Engineer: How does an antibody cover a surface where arginines and exposed loop backbone lie beside nonpolar proline and leucine side chains? That is the problem at this site on a beta-lactamase hydrolase-like protein phosphatase-like domain-containing protein from a Myxococcales bacterium.

The target sequence is MADAPRIDIYEARYPFPGVMTAGQPTPAQMKAAVEAGYRLLINLRGHGEVDVDEAPGRAESLGATYVHIPVDGPSGVTLENARRLAAALADADARPAMVYCGSSNRVGALFALKARFLDGASVDEALEQGRAAGLLGLEGYVRQLLQG

The starting antibody Fv is VH: QVQLVQSGAEVKKPGSSVKVSCKASGGTFNYFELSWVRQAPGQGLEWMGWIHAGNGNTNYAQKFQGRVIITADESSNTAYMELNSLKSEDTAVYYCAKAPPYNDDYDDDSYLLPFDIWGQGTMVTVSS VL: DIVLTQTPLSLPVSLGDQASISCRSSQSLQTIFGNNYLHWYLQKPGQSPKLLIYKASNRESGVPDRFSGSGSGTDFTLKISRVEAEDLGVYFCSQRDLLLRTTFGAGTKLELK

Co-folded model of the target and the binder:
């Protein structure tokens, strides 16, 4: 299983094998990540957020696979989107992967839902995995979702 | 710049339903989180629920669960609130209101920001 | 459920007076980032509510600086340094809870003596 190369991106974390979670990369940082070996770029920014229109073309020109799973704030923190995240990460050829949003907070939120509802973790284990992936300001909301 | 324009006043009989519309102009409708808030005559404000126009997800206040249906139609930039099984105590002005889009570039907790744009209100009178 | 308690419910004033309105929350509204998500609206007679103050102390664009908000945690205050006729109406505090539901205080009617 490939390691996740270390790239100096805002709020970068390496919570799982072959996975970096982070805030918004610059175009240069995205290029550096792909040159370092990242094969999959998953953008969780919602509709109309910065770089959302430009990121797919940039990723394709760099030779990386790009997946957009729009998380429009709390309304986008859903089991459906957690399933989309899990499906994107299930392809062994799609590693190393970078999963990002503005601050990695929404990334942490979806990983918590994935852990709880798709991987069978307890509420506490799921929150721990979410925090490791960047969950912060959405934690209160996510805790409510994990208990329901 | 963003404006929310609601449908006109309605008079209804008990037991019937009402469907109030809220048409957005300016901005991009798919980005909006829209809430419905009502105010009985001489009373305070009571939140009913929200919808995110882009993904259709809703959240309803417990008091209205099972009686309220909130929908959004992207093709017309219009949200709707339908209240069923009307009673005289449902007589109120019904407002739609918009919160700012979530943005965790600066504040991870910005989903807690207040309504910045309100519709003009729709008076619904339920009388026998 | 979070309850917001406003006092007073009615505040008679003369034009030019200072006015002060309290809002108390049954639970802290301070987030782990130190932000206090308590908001104030003014509803003038016959009008929709209008946002005045967000996050306890921030004036919305176009709101005169005679309005100020303060407080943290559970105790919040809205002050008007010199009441003008256009300030008359009902003031509501508001918050959004962890279930993403919005609640309002009962309102404080600012009215002429």
């Amino acid at each position: 299983m490939a390691d996740a190369p270390r790239i100096d991106i805002y709020e970068a974390r390496y919570p799982f094998p072959g996975v970096m979670t982070a805030g918004q990369p610059t175009p240069a940082q995205m290029k550096a990540a792909v040159e370092a070996g990242y094969r999959l770029l998953i953008n969780l920014r919602g509709h109309g957020e910065v770089d959302v229109d430009e990121a797919p073309g940039r990723a394709e020109s760099l030779g990386a696979t790009y997946v957009h799973i729009p998380v429009d704030g709390p309304s986008g923190v859903t089991l459906e989107n957690a399933r989309r995240l899990a499906a994107a990460l299930a392809d062994a050829d799609a590693r190393p992967a970078m999963v990002y949003c503005g601050s990695s907070n929404r990334v942490g939120a979806l990983f918590a839902l994935k852990a709880r509802f798709l991987d069978g973790a307890s509420v506490d284990e799921a929150l721990e995995q979410g925090r490791a992936a960047g969950l912060l300001g959405l934690e209160g909301y996510v805790r409510q979702l994990l208990q329901g | 710049q963003v404006q929310l324009v609601q449908s006109g006043a309605e008079v209804k009989k008990p037991g019937s339903s009402v469907k109030v519309s809220c048409k957005a102009s300016g901005g991009t409708f798919n980005y909006f989180e829209l809430s419905w808030v009502r105010q009985a005559p001489g009373q305070g404000l009571e939140w009913m629920g929200w919808i995110h126009a882009g993904n259709g997800n809703t959240n309803y206040a417990q008091k209205f669960q099972g009686r309220v249906i909130i929908t959004a139609d992207e093709s017309s930039n219009t949200a709707y609130m339908e209240l069923n099984s009307l009673k005289s105590e449902d007589t109120a002005v019904y407002y739609c209101a918009k919160a700012p889009p979530y943005n965790d570039d600066y504040d991870d907790d910005s989903y807690l920001l207040p309504f910045d744009i309100w519709g003009q209100g729709t008076m619904v009178t339920v009388s026998s | 459920d979070i309850v917001l308690t406003q006092t007073p419910l009615s505040l008679p004033v003369s034009l030019g007076d200072q006015a002060s309105i309290s809002c108390r929350s049954s639970q802290s509204l301070q987030t782990i980032f130190g932000n206090n998500y308590l908001h104030w609206y003014l509803q003038k007679p016959g009008q929709s509510p209008k946002l005045l103050i967000y996050k306890a102390s921030n004036r919305e664009s176009g709101v005169p600086d005679r309005f100020s908000g303060s407080g943290s945690g559970t105790d919040f205050t809205l002050k008007i340094s010199r009441v003008e006729a256009e300030d008359l109406g009902v003031y509501f505090c508001s918050q959004r809870d962890l279930l993403l539901r919005t609640t309002f205080g009962a309102g404080t009617k600012l009215e002429l003596k």

Analyst: All structures and binding effects here are computed estimates that only experiments could confirm. Antibody residues carry HC or LC, for heavy or light chain, and unprefixed residues are the target's. Numbering is sequential along each chain, not an antibody scheme.

Engineer: What does HC Tyr111 to Trp do, in CDR-H3?

Analyst: Predicted affinity falls sharply. Both rings rest against Pro74 and Leu138, but only tyrosine hydrogen-bonds to the Gly137 backbone. HC Asp108 also loses its bond to Ser103, so the larger ring seems to cost polar contacts without reaching anything new.

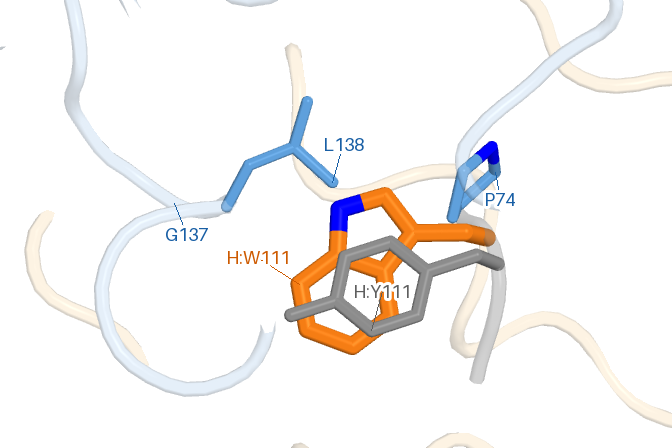
HC Tyr111 to Trp is shown near Pro74, Gly137 and Leu138, with the old side chain gray, the new one orange and target residues blue. Here and below, any dashes link polar atoms that lie close in one sampled model; the description keeps to bonds found in a majority of the models.

Engineer: And HC Asp104 to Ser, in the same loop?

Analyst: Predicted binding is weaker. Aspartate forms a salt bridge with Arg106 and a hydrogen bond to the Gly102 backbone. Serine only grazes them, probably being too short and lacking the charge.

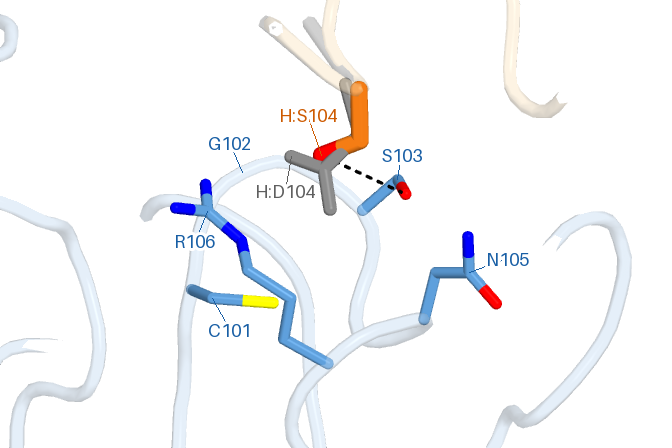
HC Asp104 to Ser is shown with Gly102, Ser103 and Arg106.

Engineer: What about HC Asp104 to Tyr with LC Phe33 to Leu, in CDR-L1?

Analyst: The pair is computed to be strongly unfavorable. Tyrosine lies against Glu49, Asp72 and Arg106 and bonds to the Gly73 backbone, but the salt bridge is gone. Leucine gives up most of the phenylalanine's contact with Leu136 and Gly137. Either loss could contribute.

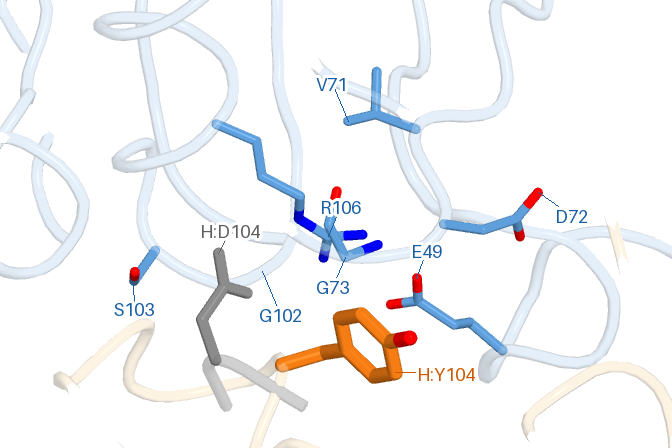
HC Asp104 to Tyr appears with Glu49, Asp72, Gly73 and Arg106.

Engineer: Suppose HC Asp104 to Ser comes with HC Asp108 to Ser, also in CDR-H3.

Analyst: Predicted affinity decreases greatly. Besides the missing salt bridge, HC Ser108 bonds to Asn105 instead of Ser103, and HC Tyr102 loses its own bond to Asn105. The drop exceeds that for HC Ser104 alone, suggesting that HC Asp108 matters too.

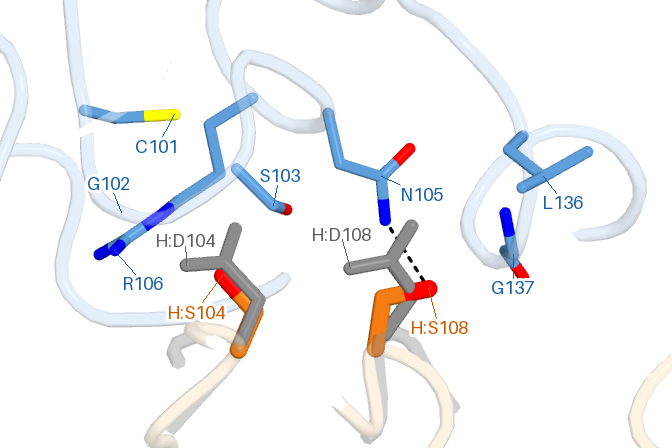
HC Asp104 to Ser and HC Asp108 to Ser appear with Ser103, Asn105 and Arg106.

Engineer: How does a candidate with HC Ala99 to Met and HC Leu113 to Gly fare?

Analyst: Predicted affinity rises, and both mutations enter the baseline, the best design so far. Neither CDR-H3 position has a steady target contact before or after, so contacts don't explain the gain. An effect on loop shape is possible, and neither mutation can be credited alone.

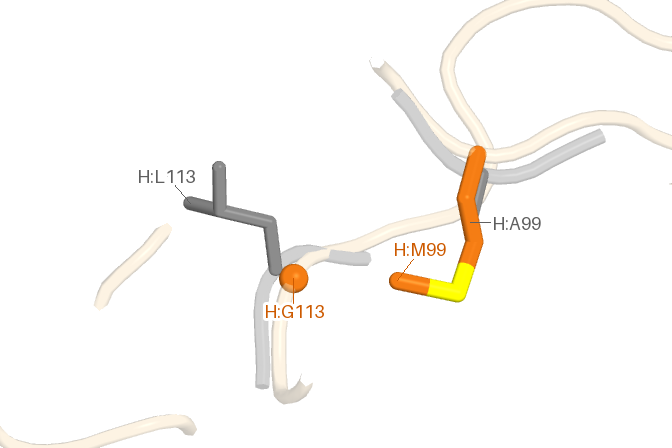
HC Ala99 to Met and HC Leu113 to Gly are shown, with no target residue close enough to draw.

Engineer: On that baseline, what about HC Asp108 to His with HC Tyr111 to Val?

Analyst: Predicted binding is much weaker. Histidine touches Leu136 and makes a backbone-to-backbone bond with Gly137, but drops the Ser103 bond. Valine still meets Pro74 and Leu138, yet lacks the tyrosine's bond to Gly137 and the reach to Tyr141 that it has in this baseline.

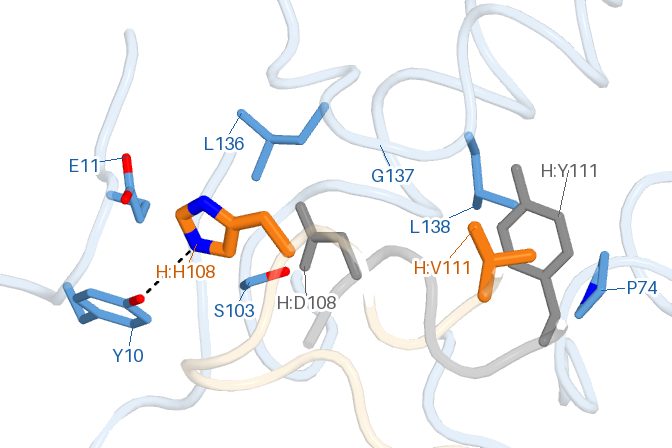
HC Asp108 to His and HC Tyr111 to Val are drawn with Pro74, Ser103, Gly137 and Leu138.

Engineer: What happens with HC Tyr31 to Ser, in CDR-H1?

Analyst: Predicted affinity increases, and the serine joins the baseline. Tyrosine lies against His47 and Gly48 and bonds to the Gly48 backbone, whereas serine only brushes His47. However, HC Asn30 now meets His47, and HC Asn55 gains a hydrogen bond to Asp72. Removing the ring may let these residues settle closer.

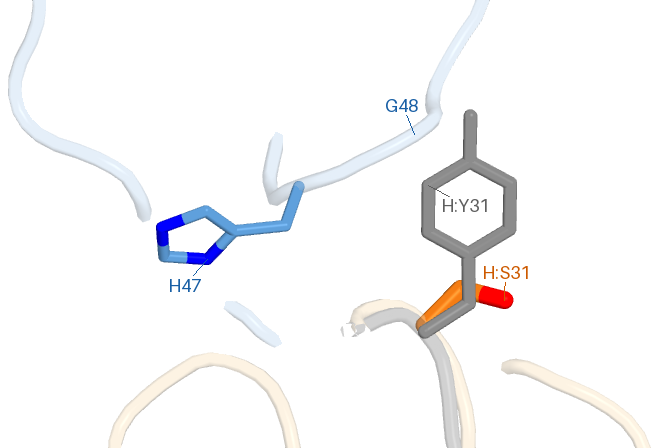
HC Tyr31 to Ser is shown with His47 and Gly48.

Engineer: And HC Asn55 to Trp, in CDR-H2?

Analyst: That is computed to be highly unfavorable. Asparagine hydrogen-bonds to Asp72 and Ser75, while tryptophan instead leans on Pro70, Asn81 and Arg84. HC His52 picks up a bond to Asp72, but that apparently cannot replace the small amide's fit.

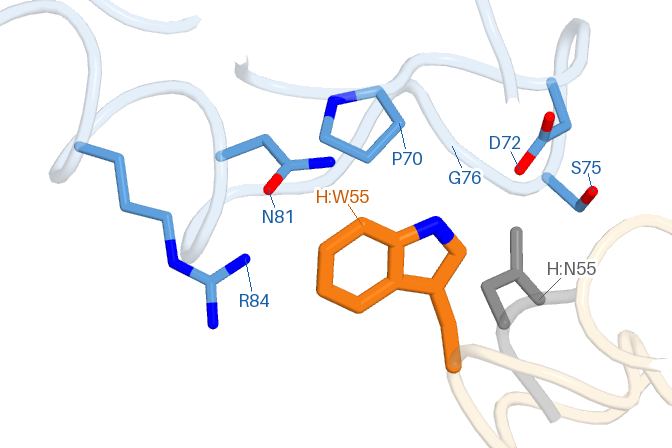
HC Asn55 to Trp appears with Pro70, Asp72, Ser75, Asn81 and Arg84.

Engineer: What does HC Asp104 to Tyr do by itself?

Analyst: Predicted affinity falls steeply. The ring spreads over Asp72, Gly73, Pro74 and Arg106, sacrificing the salt bridge and the bonds to Gly102 and Ser103. HC Tyr102 loses its Asn105 bond, and HC Asp105 ends up near the like-charged Glu49. Aromatic bulk looks a poor substitute for charge here.

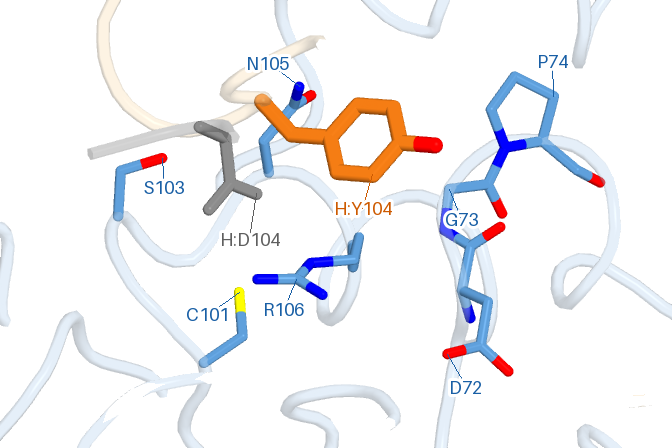
HC Asp104 to Tyr is drawn with Asp72, Gly73, Pro74 and Arg106.

Engineer: How about LC Leu100 to Phe, in CDR-L3?

Analyst: Predicted binding is far weaker. Either side chain contacts Pro74 and Tyr141, but with phenylalanine HC Tyr102 loses Leu138, HC Asp108 loses Gly137 and HC Tyr111 loses Tyr141. The ring may crowd CDR-H3 out of position.

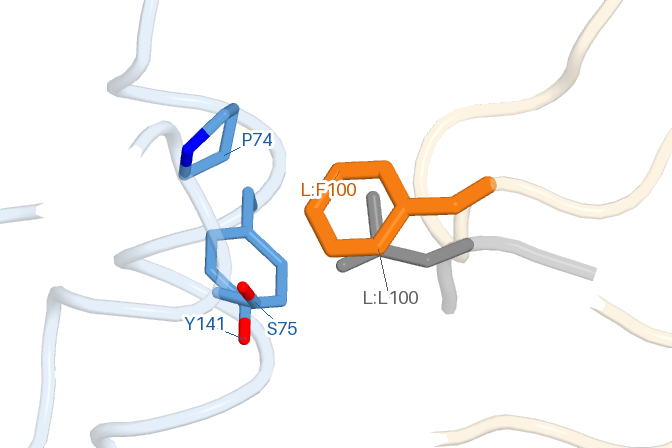
LC Leu100 to Phe is shown with Pro74, Ser75 and Tyr141.

Engineer: What comes of HC Ser31 to Ile with HC Tyr111 to His?

Analyst: Predicted affinity decreases. Isoleucine, like serine, hardly reaches His47. Histidine keeps the Gly137 bond but not the Tyr141 contact. Elsewhere, HC Asn30 leaves His47 and HC Asp104 loses its Gly102 bond, so the cost may be partly indirect and could stem from either mutation.

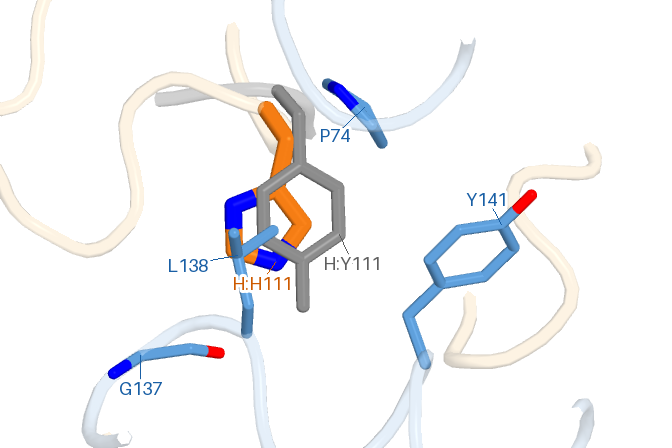
HC Tyr111 to His appears with Pro74, Gly137, Leu138 and Tyr141.

Engineer: And HC Asn57 to Leu, in CDR-H2, with HC Asp104 to Gln?

Analyst: This candidate is computed to be very unfavorable. Its pose is too uncertain to describe new contacts. Chemically, leucine's side chain cannot reproduce the asparagine's bond to the Ser75 backbone, and neutral glutamine cannot form a salt bridge with Arg106, but these are only possible explanations.

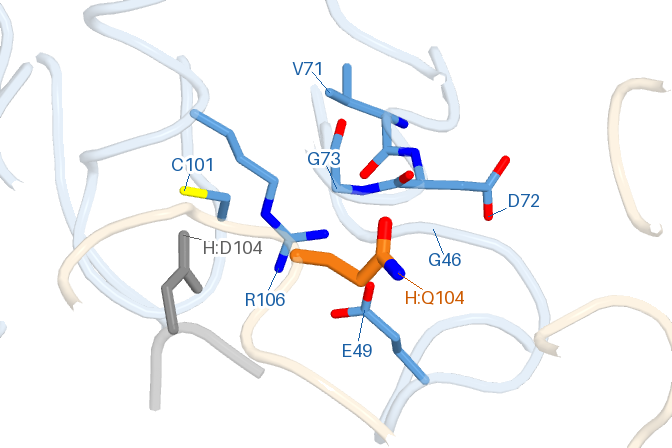
HC Asp104 to Gln is laid onto the earlier design's pose, with Glu49, Asp72, Gly73 and Arg106 drawn.

Engineer: What about HC His52 to Phe with HC Asn55 to Thr, both in CDR-H2?

Analyst: There is a large fall in predicted affinity. Phenylalanine sits against Ser75 rather than the histidine's partner, Asp72. Threonine merely skims Ser75, leaving the asparagine's hydrogen bonds unmade, and HC Asp104 loses its Gly102 bond. Releasing Asp72 plausibly contributes.

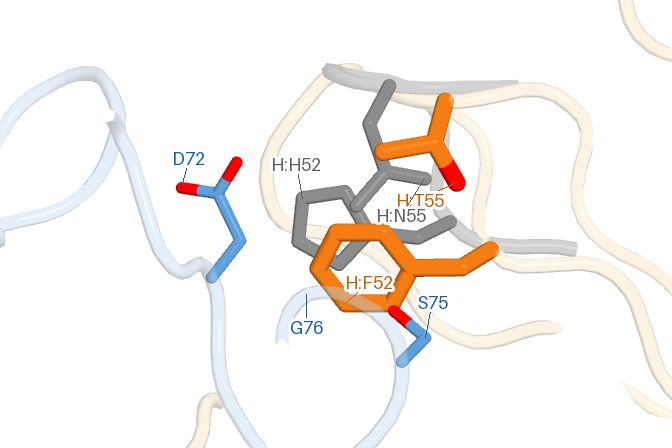
HC His52 to Phe and HC Asn55 to Thr are shown with Asp72, Ser75 and Gly76.

Engineer: How do HC Asp108 to Glu and LC Leu100 to Tyr do together?

Analyst: Predicted binding is much weaker. Glutamate keeps the charge but finds no steady contact, losing Ser103, Asn105 and Gly137. LC Tyr100 still meets Pro74 and Tyr141, while HC Tyr102 loses Leu138 and HC Tyr111 loses Tyr141. That echoes LC Phe100 and again suggests crowding.

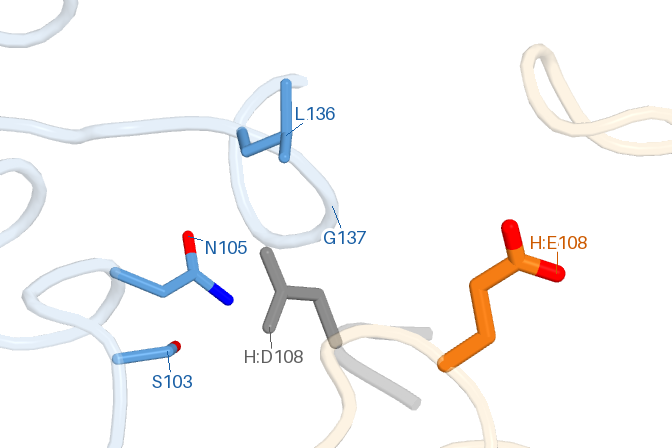
HC Asp108 to Glu is drawn with Ser103, Asn105, Leu136 and Gly137.

Engineer: And LC Leu100 to Ile?

Analyst: Predicted affinity is essentially unchanged, so the baseline keeps leucine. Isoleucine covers Pro74 and Tyr141 too. HC Tyr111 loses Tyr141, while HC Asp104 gains a bond to the Ser103 backbone. An aliphatic side chain of the same size appears tolerated.

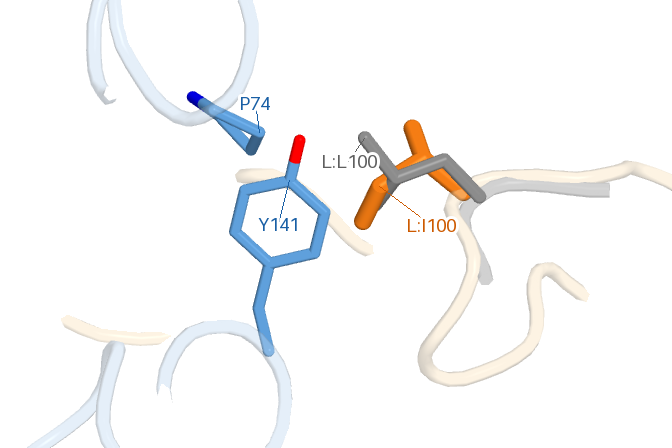
LC Leu100 to Ile appears with Pro74 and Tyr141.

Engineer: What about HC Asn55 to Gln with LC Phe33 to Tyr?

Analyst: Predicted affinity falls. Glutamine bonds to Asp72, Asn81 and the Pro70 backbone, but no longer to Ser75. Tyrosine gains a bond to the Gly137 backbone while leaving Leu136, as does LC Ile32. HC Asp104 and HC Asp108 lose their respective bonds to Gly102 and Ser103, which may outweigh the additions.

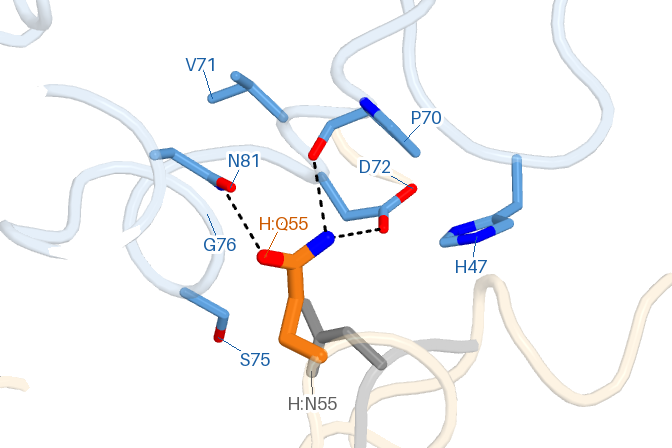
HC Asn55 to Gln is shown with Pro70, Asp72, Ser75 and Asn81.

Engineer: Which design is best overall?

Analyst: The baseline carrying HC Tyr31 to Ser, HC Ala99 to Met and HC Leu113 to Gly. Its predicted binding is much stronger than the starting antibody's, and its interface is modelled with confidence.

Its sequence is VH: QVQLVQSGAEVKKPGSSVKVSCKASGGTFNSFELSWVRQAPGQGLEWMGWIHAGNGNTNYAQKFQGRVIITADESSNTAYMELNSLKSEDTAVYYCAKMPPYNDDYDDDSYLGPFDIWGQGTMVTVSS VL: DIVLTQTPLSLPVSLGDQASISCRSSQSLQTIFGNNYLHWYLQKPGQSPKLLIYKASNRESGVPDRFSGSGSGTDFTLKISRVEAEDLGVYFCSQRDLLLRTTFGAGTKLELK

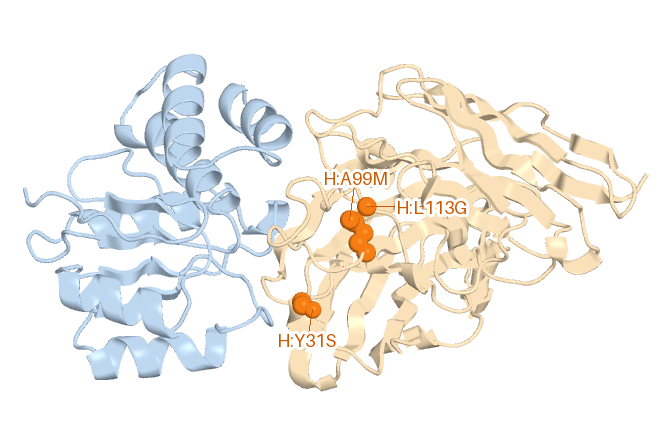
The whole final complex is shown with the target pale blue, the antibody pale orange and side chains that differ from the start as orange spheres.

Engineer: So what does this target want from a binder?

Analyst: The predictions favor short acidic side chains in CDR-H3: HC Asp104 at Arg106 and Gly102 and, judging from paired mutations, HC Asp108 at Ser103. They favor HC Tyr111, which combines contact with Pro74 and Leu138 with a bond to Gly137, the small amide of HC Asn55 at Asp72 and Ser75, and aliphatic LC Leu100 or LC Ile100 at Pro74 and Tyr141. HC Tyr102 at Asn105 and HC Asp105 at Arg45 also support the modelled interface, though no candidate changes them.

The computed gains come outside that core, from a small HC Ser31 at the edge and from HC Met99 with HC Gly113, which make no steady target contact. Within the core, the predictions argue against removing the charge of HC Asp104, or replacing HC Asn55, HC Asp104, HC Tyr111 or LC Leu100 with a bulkier aromatic, even one that reaches more of the target.